# Mutational analysis of a nanobody designed against a CENP-V/GFA domain-containing protein

The target is a bacterial CENP-V/GFA domain-containing protein.

Target sequence: MSDLEGGCACGSVRYKITQPPIAVGVCHCRQCQYSSGGGPNYVALAPRTAFELTKGYPKGFKSAGGSGSDVERVFCPECGTPLYSDPASMPFLAVKVGSLDDPSALSPAMHIWTAEAPPWHQMTPGLPAFPQGPPG

Starting nanobody (VHH), numbered sequentially along the chain: QVQLVESGGGLVQAGGSLRLSCAASGSISSIFGMGWYRQAPGKQRDFLAVIASGGNTDYADSVKGRFTISRDNAKNTAYLQMNSLKVEDTAVYYCAAFDLSGDFDDYWGQGTQVTVSS

Predicted starting complex, target first:
């Protein structure tokens, strides 16, 4: 796979992803709606060993997840572009697909947490959609 | 709300194999994926393997080619097949489950001891 490259809108923060994501999907949960400004979160799970910051210093907002594990929501401090979430106990980063240079290089495979979607969140025709997590 | 119970640990000779199991119960419809970690005495918990929805996997470099994660969705059970075991694989092995909601919940088992003798 060619490396995927991305960053913030202003160019101050850059990154690359050197291995295929573990999963690519659309999450409709309420927290993802807050973090996406009303839309779902279009997310790619990138292995930690495959993710590199190549320019700049992003800023993180730390919070505890539902289990108490730390999650850092990372963004560009110069322009506000959300870049990824960093769940400290997991082997991946949850990269926002909209921060890739070419978002069409990835295709979401499913919609999850649709039970929390407002009626105006449209699901992609032909993709599986699950009320919470997928069956497996 | 998700409970995880590991089994299959024990004593094994170097070069041998062992299969660990992790059964999930409770609010299992929220789970996106499962993984295995280990912790040796005095060390931090190390990631070993993860299996996500759709069967995609990732492994720590230290176990690639020797360990295989798999999942039986009908039984809500994850497995770790460990081959070519080494003395340095001695540790408590932990199962984890995670969901991808924005709160990003993870759930952990109590662990199972694996001891590799030379």
């Amino acid at each position: 796979m060619s490396d995927l490259e991305g960053g913030c809108a202003c160019g101050s923060v850059r990154y690359k992803i050197t291995q295929p994501p573990i999963a690519v999907g659309v999450c409709h949960c309420r927290q993802c709606q807050y973090s996406s400004g009303g839309g779902p979160n279009y997310v790619a799970l990138a292995p930690r060993t495959a993710f590199e910051l190549t320019k700049g210093y992003p800023k993180g907002f730390k919070s505890a997840g539902g289990s108490g594990s730390d999650v850092e929501r990372v963004f560009c401090p110069e322009c506000g572009t959300p870049l990824y979430s960093d769940p400290a106990s997991m082997p991946f980063l949850a990269v926002k697909v909209g921060s890739l240079d070419d978002p069409s290089a990835l295709s979401p495979a499913m919609h999850i947490w649709t039970a929390e979607a407002p009626p105006w969140h449209q699901m992609t025709p032909g993709l599986p959609a699950f009320p919470q997590g997928p069956p497996g | 709300q998700v409970q995880l119970v590991e089994s299959g640990g024990g004593l094994v000779q170097a070069g041998g194999s062992l299969r660990l199991s992790c059964a999930a119960s409770g609010s299992i419809s929220s789970i996106f994926g499962m993984g295995w970690y280990r912790q040796a005495p005095g060390k931090q918990r190390d990631f070993l393997a993860v299996i996500a929805s759709g069967g995609n996997t990732d492994y720590a470099d230290s176990v690639k080619g020797r360990f295989t994660i798999s999942r039986d969705n009908a039984k809500n059970t994850a497995y770790l097949q460990m081959n070519s075991l080494k003395v340095e694989d001695t540790a408590v092995y932990y199962c984890a489950a995670f969901d991808l909601s924005g709160d990003f919940d993870d759930y952990w088992g109590q662990g199972t001891q694996v001891t590799v003798s030379s």

All structures and outcomes below are computed predictions, plausible but untested by experiment.

## Round 1: p.Asp103Tyr + p.Phe104Leu

In the binder's CDR3, Asp103 shares a main-chain hydrogen bond with target Gly66, and Phe104 rests against target Val71, Pro87, Met90 and Phe92. If the binder undergoes both mutations, the complex is predicted to form less readily, so the starting design remains the incumbent.

Tyr103 reaches target Cys29, Gln31 and Trp113 and hydrogen-bonds to Glu116, while Leu104 no longer meets target Phe92. Losing the ring at 104, along with some CDR1 and CDR2 contacts, may outweigh these gains.

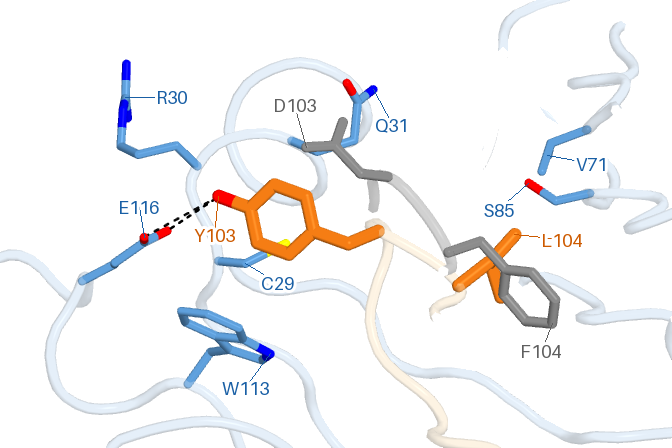
Close-up of p.Asp103Tyr + p.Phe104Leu, with old side chains gray, new ones orange and target residues, including Cys29, Val71 and Glu116, blue. The close-ups each come from a single predicted structure, whose polar contacts are dashed; the text goes by what most predictions agree on, which may be fewer bonds.

## Round 2: p.Phe32Ser + p.Ser53Trp

Binder Phe32 (CDR1) contacts target Ala23, Leu45, Ile112 and Pro134, and binder Ser53 (CDR2) touches the same proline. Swap in serine and tryptophan, respectively, and the nanobody ends up a stronger predicted binder and the new incumbent.

Ser32 keeps only target Pro134, while Trp53 spreads over target Ala23, Val24, Gly25, Val43, Leu45, Met110, Ile112 and Pro134. The indole plausibly takes over the hydrophobic patch that the phenyl ring vacates and covers more of it, so the mutations may cooperate.

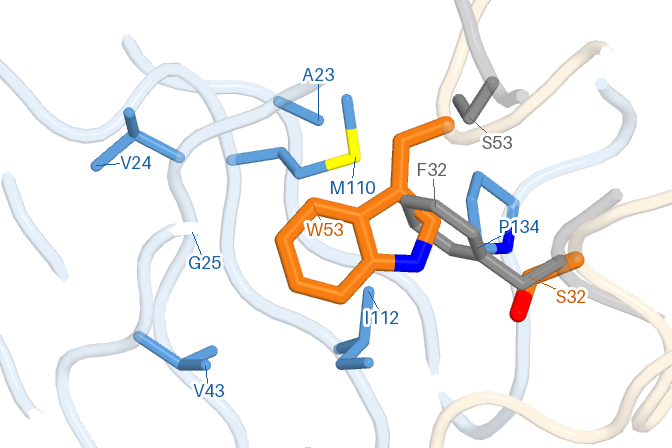
Close-up of p.Phe32Ser + p.Ser53Trp with target Ala23, Val43, Ile112 and Pro134.

## Round 3: p.Leu100Val + p.Asp106Ala

In CDR3, Leu100 lies against target Met90 and Phe92, and Asp106 hydrogen-bonds to target Ser67 and Ser89. The mutations probably impair binding severely, according to the model, and are discarded.

Val100 moves to target Leu45. Ala106 touches target Met90 and bonds to Ser67 through its own backbone, but the bond to target Ser89 is gone. The missing carboxylate, a good partner for serine hydroxyls, is a likely cause.

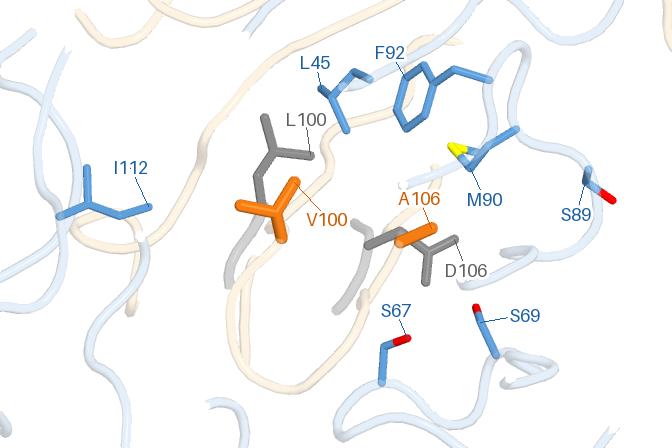
Close-up of p.Leu100Val + p.Asp106Ala with target Leu45, Ser67, Ser89 and Met90.

## Round 4: p.Gly54Lys + p.Phe98His

Binder Gly54 (CDR2) only grazes target Met110 and Gly136, while Phe98 (CDR3) leans on target Met90. The pair seems to diminish predicted affinity greatly, and the incumbent stands.

The variant has no reliably modelled placement, so contacts cannot explain the result. Lysine may crowd a site suited to glycine, or histidine may be too polar beside methionine.

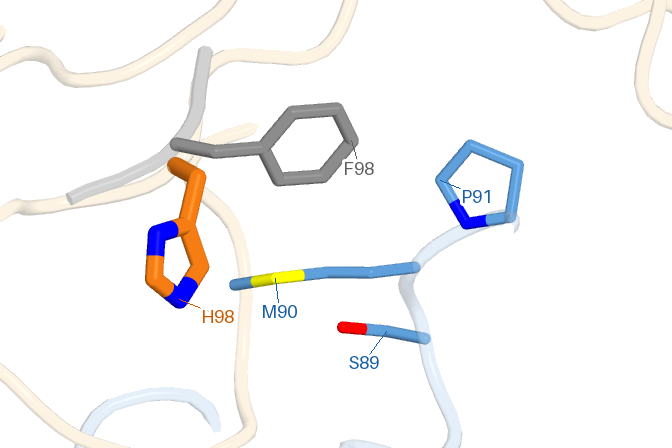
Close-up of p.Phe98His, overlaid on the incumbent's pose, with target Ser89, Met90 and Pro91.

## Round 5: p.Leu100Thr + p.Gly102Ser

Binder Leu100 contacts target Met90 and Phe92, and the backbone of nearby Gly102 hydrogen-bonds to target Arg73. The variant is expected to lose affinity for the target and is not kept.

Thr100 meets target Leu45 and Phe92, and Ser102 touches target Gln31 while preserving the Arg73 bond. Elsewhere, framework Tyr37 loses its bond to target Ser89. That loss, or a hydroxyl among hydrophobic side chains, may account for the decline.

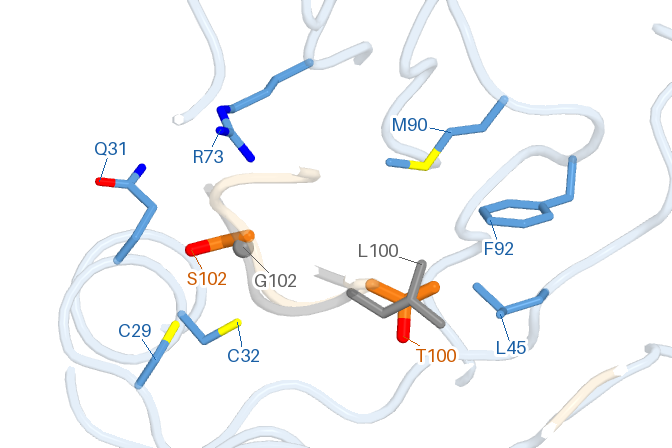
Close-up of p.Leu100Thr + p.Gly102Ser with target Gln31, Leu45, Arg73 and Phe92.

## Round 6: p.Ser32Lys + p.Asn56Leu

Binder Ser32 touches target Pro134, while Asn56 (CDR2) lies against target Ile22 and hydrogen-bonds to its backbone. If the binder undergoes these mutations, the complex is predicted to form far less readily. The incumbent is retained.

No dependable binding geometry emerges, leaving the cause uncertain. Leucine cannot supply the amide's hydrogen bond, and lysine might compete for space with binder Trp53.

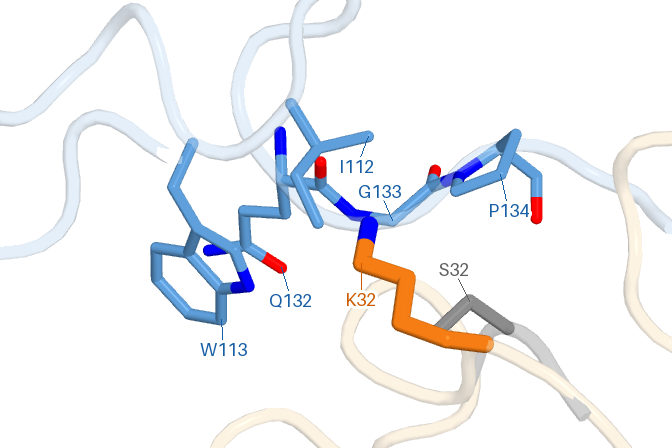
Close-up of p.Ser32Lys, overlaid on the incumbent's pose, with target Ile112, Trp113 and Pro134.

## Round 7: p.Phe98Met + p.Asp103Glu

Binder Phe98 contacts target Met90, and Asp103 here only brushes target Gln31 and Val71. Swap in methionine and glutamate and the nanobody ends up a much weaker predicted binder, so neither is kept.

Met98 meets target Phe92. Glu103 forms salt bridges with target Arg73 and Lys96 and a hydrogen bond with Ser85. However, the binder shifts, and its Ser29 and Ser30 release target Gln132, Gly133 and Trp113. The new charge pairs apparently do not repay the lost CDR1 anchorage.

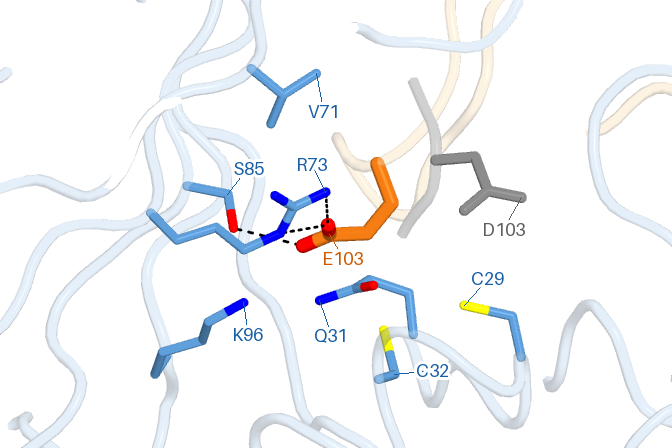
Close-up of p.Asp103Glu with target Arg73, Ser85 and Lys96.

## Round 8: p.Asp58His + p.Phe104Tyr

Binder Asp58 (CDR2) touches target Ile22, and Phe104 sits among target Val71, Ser85, Pro87, Met90 and Ala94. The model suggests that the pair probably improves binding, and the variant becomes the incumbent.

His58 contacts both target Ile22 and Pro47, while Tyr104 keeps the same neighbours. An imidazole may suit that nonpolar surface better than a carboxylate. The tyrosine shows no new hydrogen bond, but its contribution cannot be separated from the histidine's.

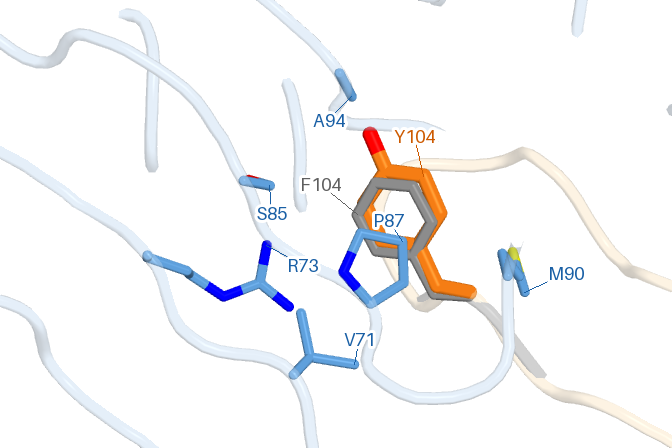
Close-up of p.Phe104Tyr with target Val71, Ser85, Pro87, Met90 and Ala94.

## Round 9: p.Ala52Ser + p.Asp99Leu

Binder Ala52 (CDR2) has only marginal contact with target Gly136, as does Asp99 (CDR3) with target Met90 and Trp113. The mutations seem to diminish computed affinity sharply and are dropped.

Ser52 and Leu99 merely skim target Ile22 and Met90, respectively, which explains little. Binder Trp53 withdraws from target Val24, Gly25 and Val43, hinting at an indirect effect on loop shape.

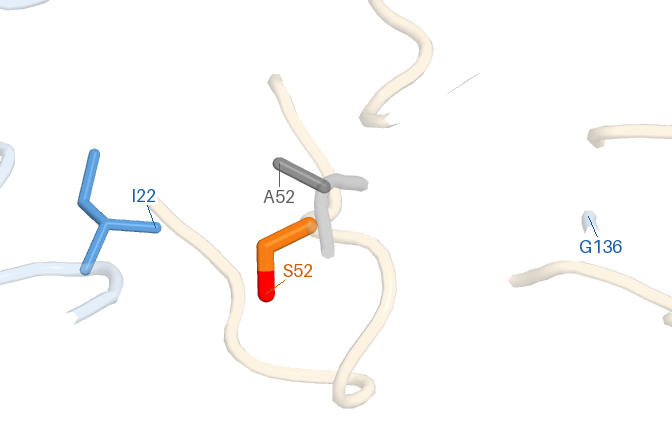
Close-up of p.Ala52Ser with target Ile22 and Gly136.

## Round 10: p.Leu100Gly + p.Asp103Tyr

Binder Leu100 rests on target Met90 and Phe92, while Asp103 lightly touches target Gln31, Gly65, Val71 and Arg73. The variant is predicted to lose a great deal of affinity, leaving the incumbent in place.

Gly100 only grazes target Ile112. Tyr103 contacts target Cys29 and Gln31 and hydrogen-bonds to Gly66 and Glu116. Removing the leucine side chain likely sacrifices hydrophobic contact and loosens CDR3, although the tyrosine may also carry a cost.

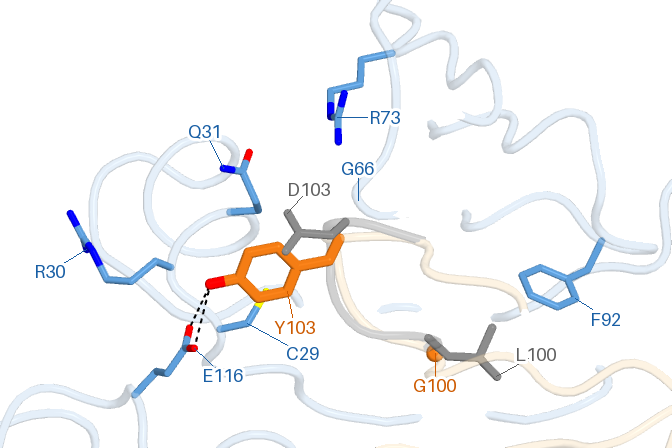
Close-up of p.Leu100Gly + p.Asp103Tyr with target Gln31, Gly66, Phe92 and Glu116.

## Round 11: p.Ala52Thr + p.Tyr104Ala

Binder Ala52 scarcely reaches target Gly136, whereas Tyr104 nestles among target Val71, Ser85, Pro87, Met90 and Ala94. If the binder takes both mutations, the complex is expected to form much less readily. Neither is carried forward.

Thr52 contacts target Ile22, but Ala104 has no lasting partner. The binder shifts, and its Ser32 and Val50 leave target Pro134 and Pro91. Emptying the site of the aromatic ring plausibly removes an anchor.

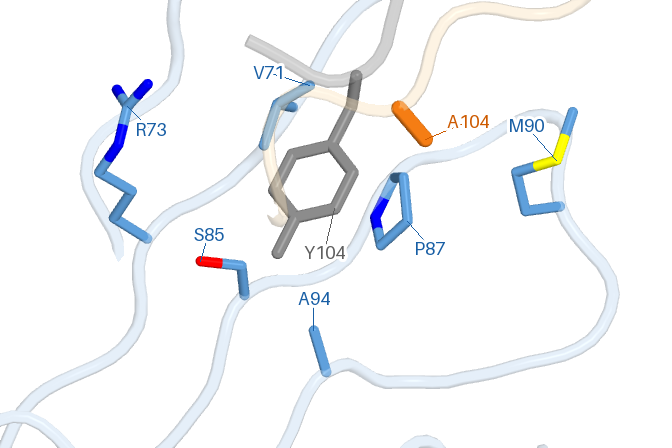
Close-up of p.Tyr104Ala with target Val71, Pro87, Met90 and Ala94.

## Round 12: p.Trp53Leu + p.Gly54Ser

Binder Trp53 covers the target patch that includes Ala23, Val43, Leu45, Met110 and Ile112, and Gly54 shares a main-chain hydrogen bond with target Pro135. Swap in leucine and serine and the nanobody ends up a far weaker binder in the model, so the incumbent stays.

In a displaced pose, Leu53 reaches only target Met110 and Phe130, and Ser54 brushes target Ile22 without making the main-chain bond. Leucine may be too small to replace the indole, and the turn may need glycine's flexibility.

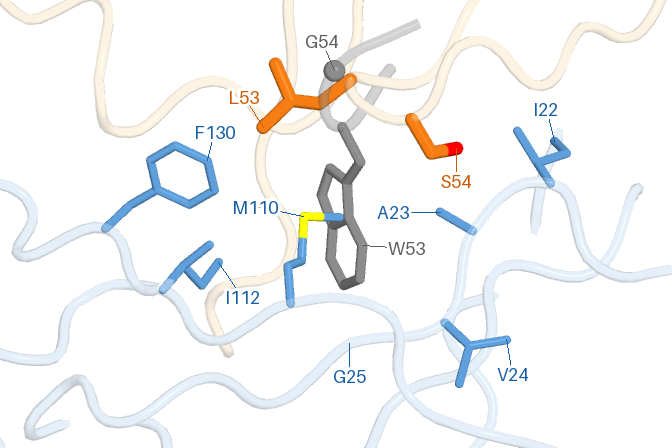
Close-up of p.Trp53Leu + p.Gly54Ser with target Ile22, Met110, Ile112 and Phe130.

## Round 13: p.Leu100Val + p.Asp105Arg

Binder Leu100 contacts target Met90 and Phe92, while Asp105 (CDR3) touches target Gly66 and hydrogen-bonds to its backbone. By the model's estimate, the pair probably improves binding, and both mutations enter the incumbent.

Val100 meets target Leu45 and Phe92, and Arg105 lies along target Gly66 and Ser67 without a salt bridge. Binder Trp53 trades target Ala23, Val24 and Gly25 for Pro134 and Pro135, and binder Phe98 gains target Pro91. A better overall fit may explain the gain. Because valine is tolerated here, p.Asp106Ala becomes the likelier liability in round 3, although the backgrounds differ.

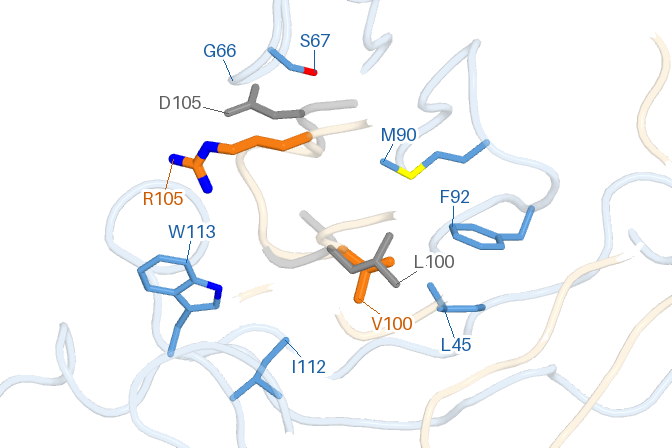
Close-up of p.Leu100Val + p.Asp105Arg with target Leu45, Gly66, Ser67 and Phe92.

## Round 14: p.Val100Asn + p.Asp103Thr

Binder Val100 contacts target Leu45 and Phe92, and Asp103 bonds backbone to backbone with target Gly66. The pair seems to diminish predicted affinity greatly and is set aside.

Thr103 preserves that bond, but Asn100 loses target Phe92, and binder Arg105 loses target Ser67. A polar amide likely suits the hydrophobic site poorly, though the lost charge at 103 may also matter.

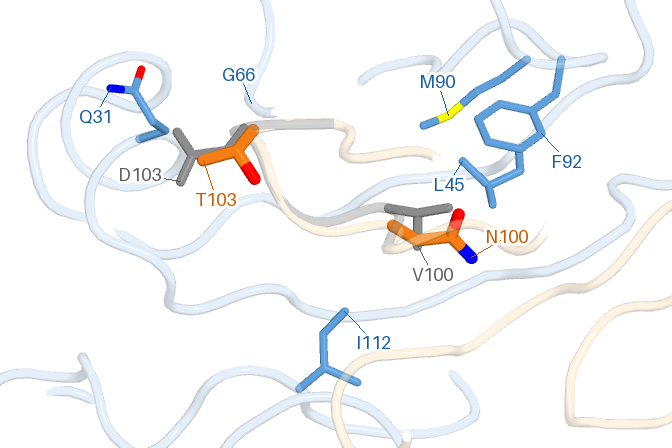
Close-up of p.Val100Asn + p.Asp103Thr with target Leu45, Gly66 and Phe92.

## Round 15: p.Ser101Asp + p.Tyr104Trp

In CDR3, Ser101 touches target Cys29 and Trp113, and Tyr104 occupies its site around target Val71, Pro87 and Met90. The variant is predicted to lose affinity, and the incumbent is unchanged.

Trp104 keeps the tyrosine's partners, while Asp101 moves to target Cys27 and Cys32. Despite gains elsewhere, CDR1 loses contacts with target Gln132, Trp113 and Pro134. The larger ring or the new charge may push that loop out of place.

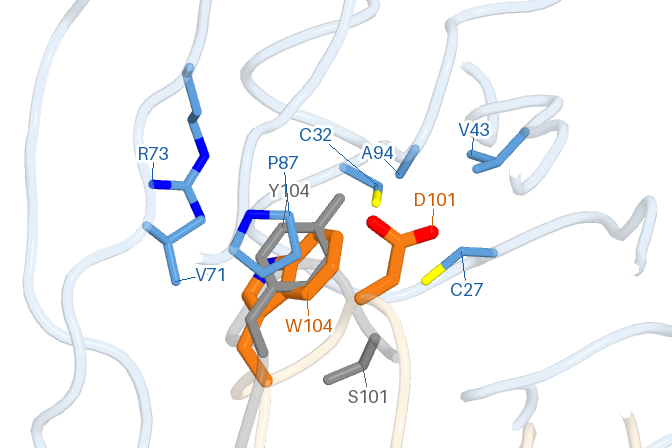
Close-up of p.Ser101Asp + p.Tyr104Trp with target Cys27, Cys32, Val71 and Pro87.

## Final design

The best design is the round 13 variant, p.Phe32Ser + p.Ser53Trp + p.Asp58His + p.Leu100Val + p.Phe104Tyr + p.Asp105Arg. It is predicted to bind far better than the starting nanobody, through a confidently modelled interface.

Final sequence: QVQLVESGGGLVQAGGSLRLSCAASGSISSISGMGWYRQAPGKQRDFLAVIAWGGNTHYADSVKGRFTISRDNAKNTAYLQMNSLKVEDTAVYYCAAFDVSGDYRDYWGQGTQVTVSS

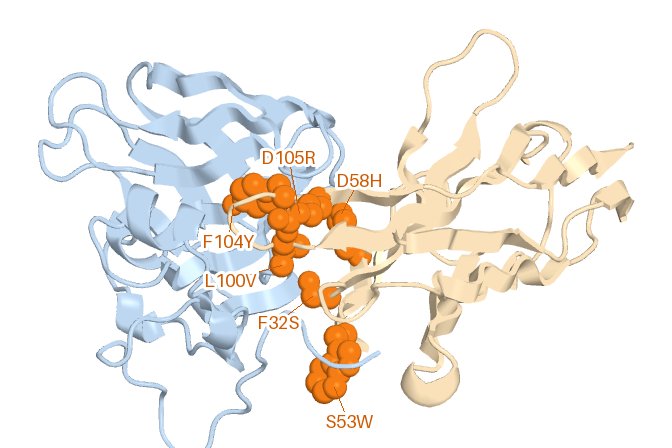
The final complex, with the target pale blue, the binder pale orange and side chains that differ from the start as orange spheres.

## What the predictions favor

Mutations come in pairs throughout, so preferences at single positions are inferences. The predictions favor a binder with tryptophan at 53, alongside a small residue at 32, ending up against target Pro134 and Pro135. They favor tyrosine or phenylalanine at 104 for the site around target Val71, Pro87 and Met90, and valine or leucine at 100 near target Phe92. Binder Phe98, His58 and Arg105 extend the contact surface.

Hydrogen bonds surround these contacts: binder Asp106 with target Ser67, Ser69 and Ser89, binder Asn56 with target Ile22, and binder Ser29 with target Gln132 and Gly133.

The predictions disfavor variants with a polar residue or glycine at binder position 100, no ring at 53 or 104, or replacements of binder Ala52, Gly54, Phe98, Asp103 or Asp106. They also disfavor new hydrogen bonds or salt bridges that come at the expense of CDR1 contacts.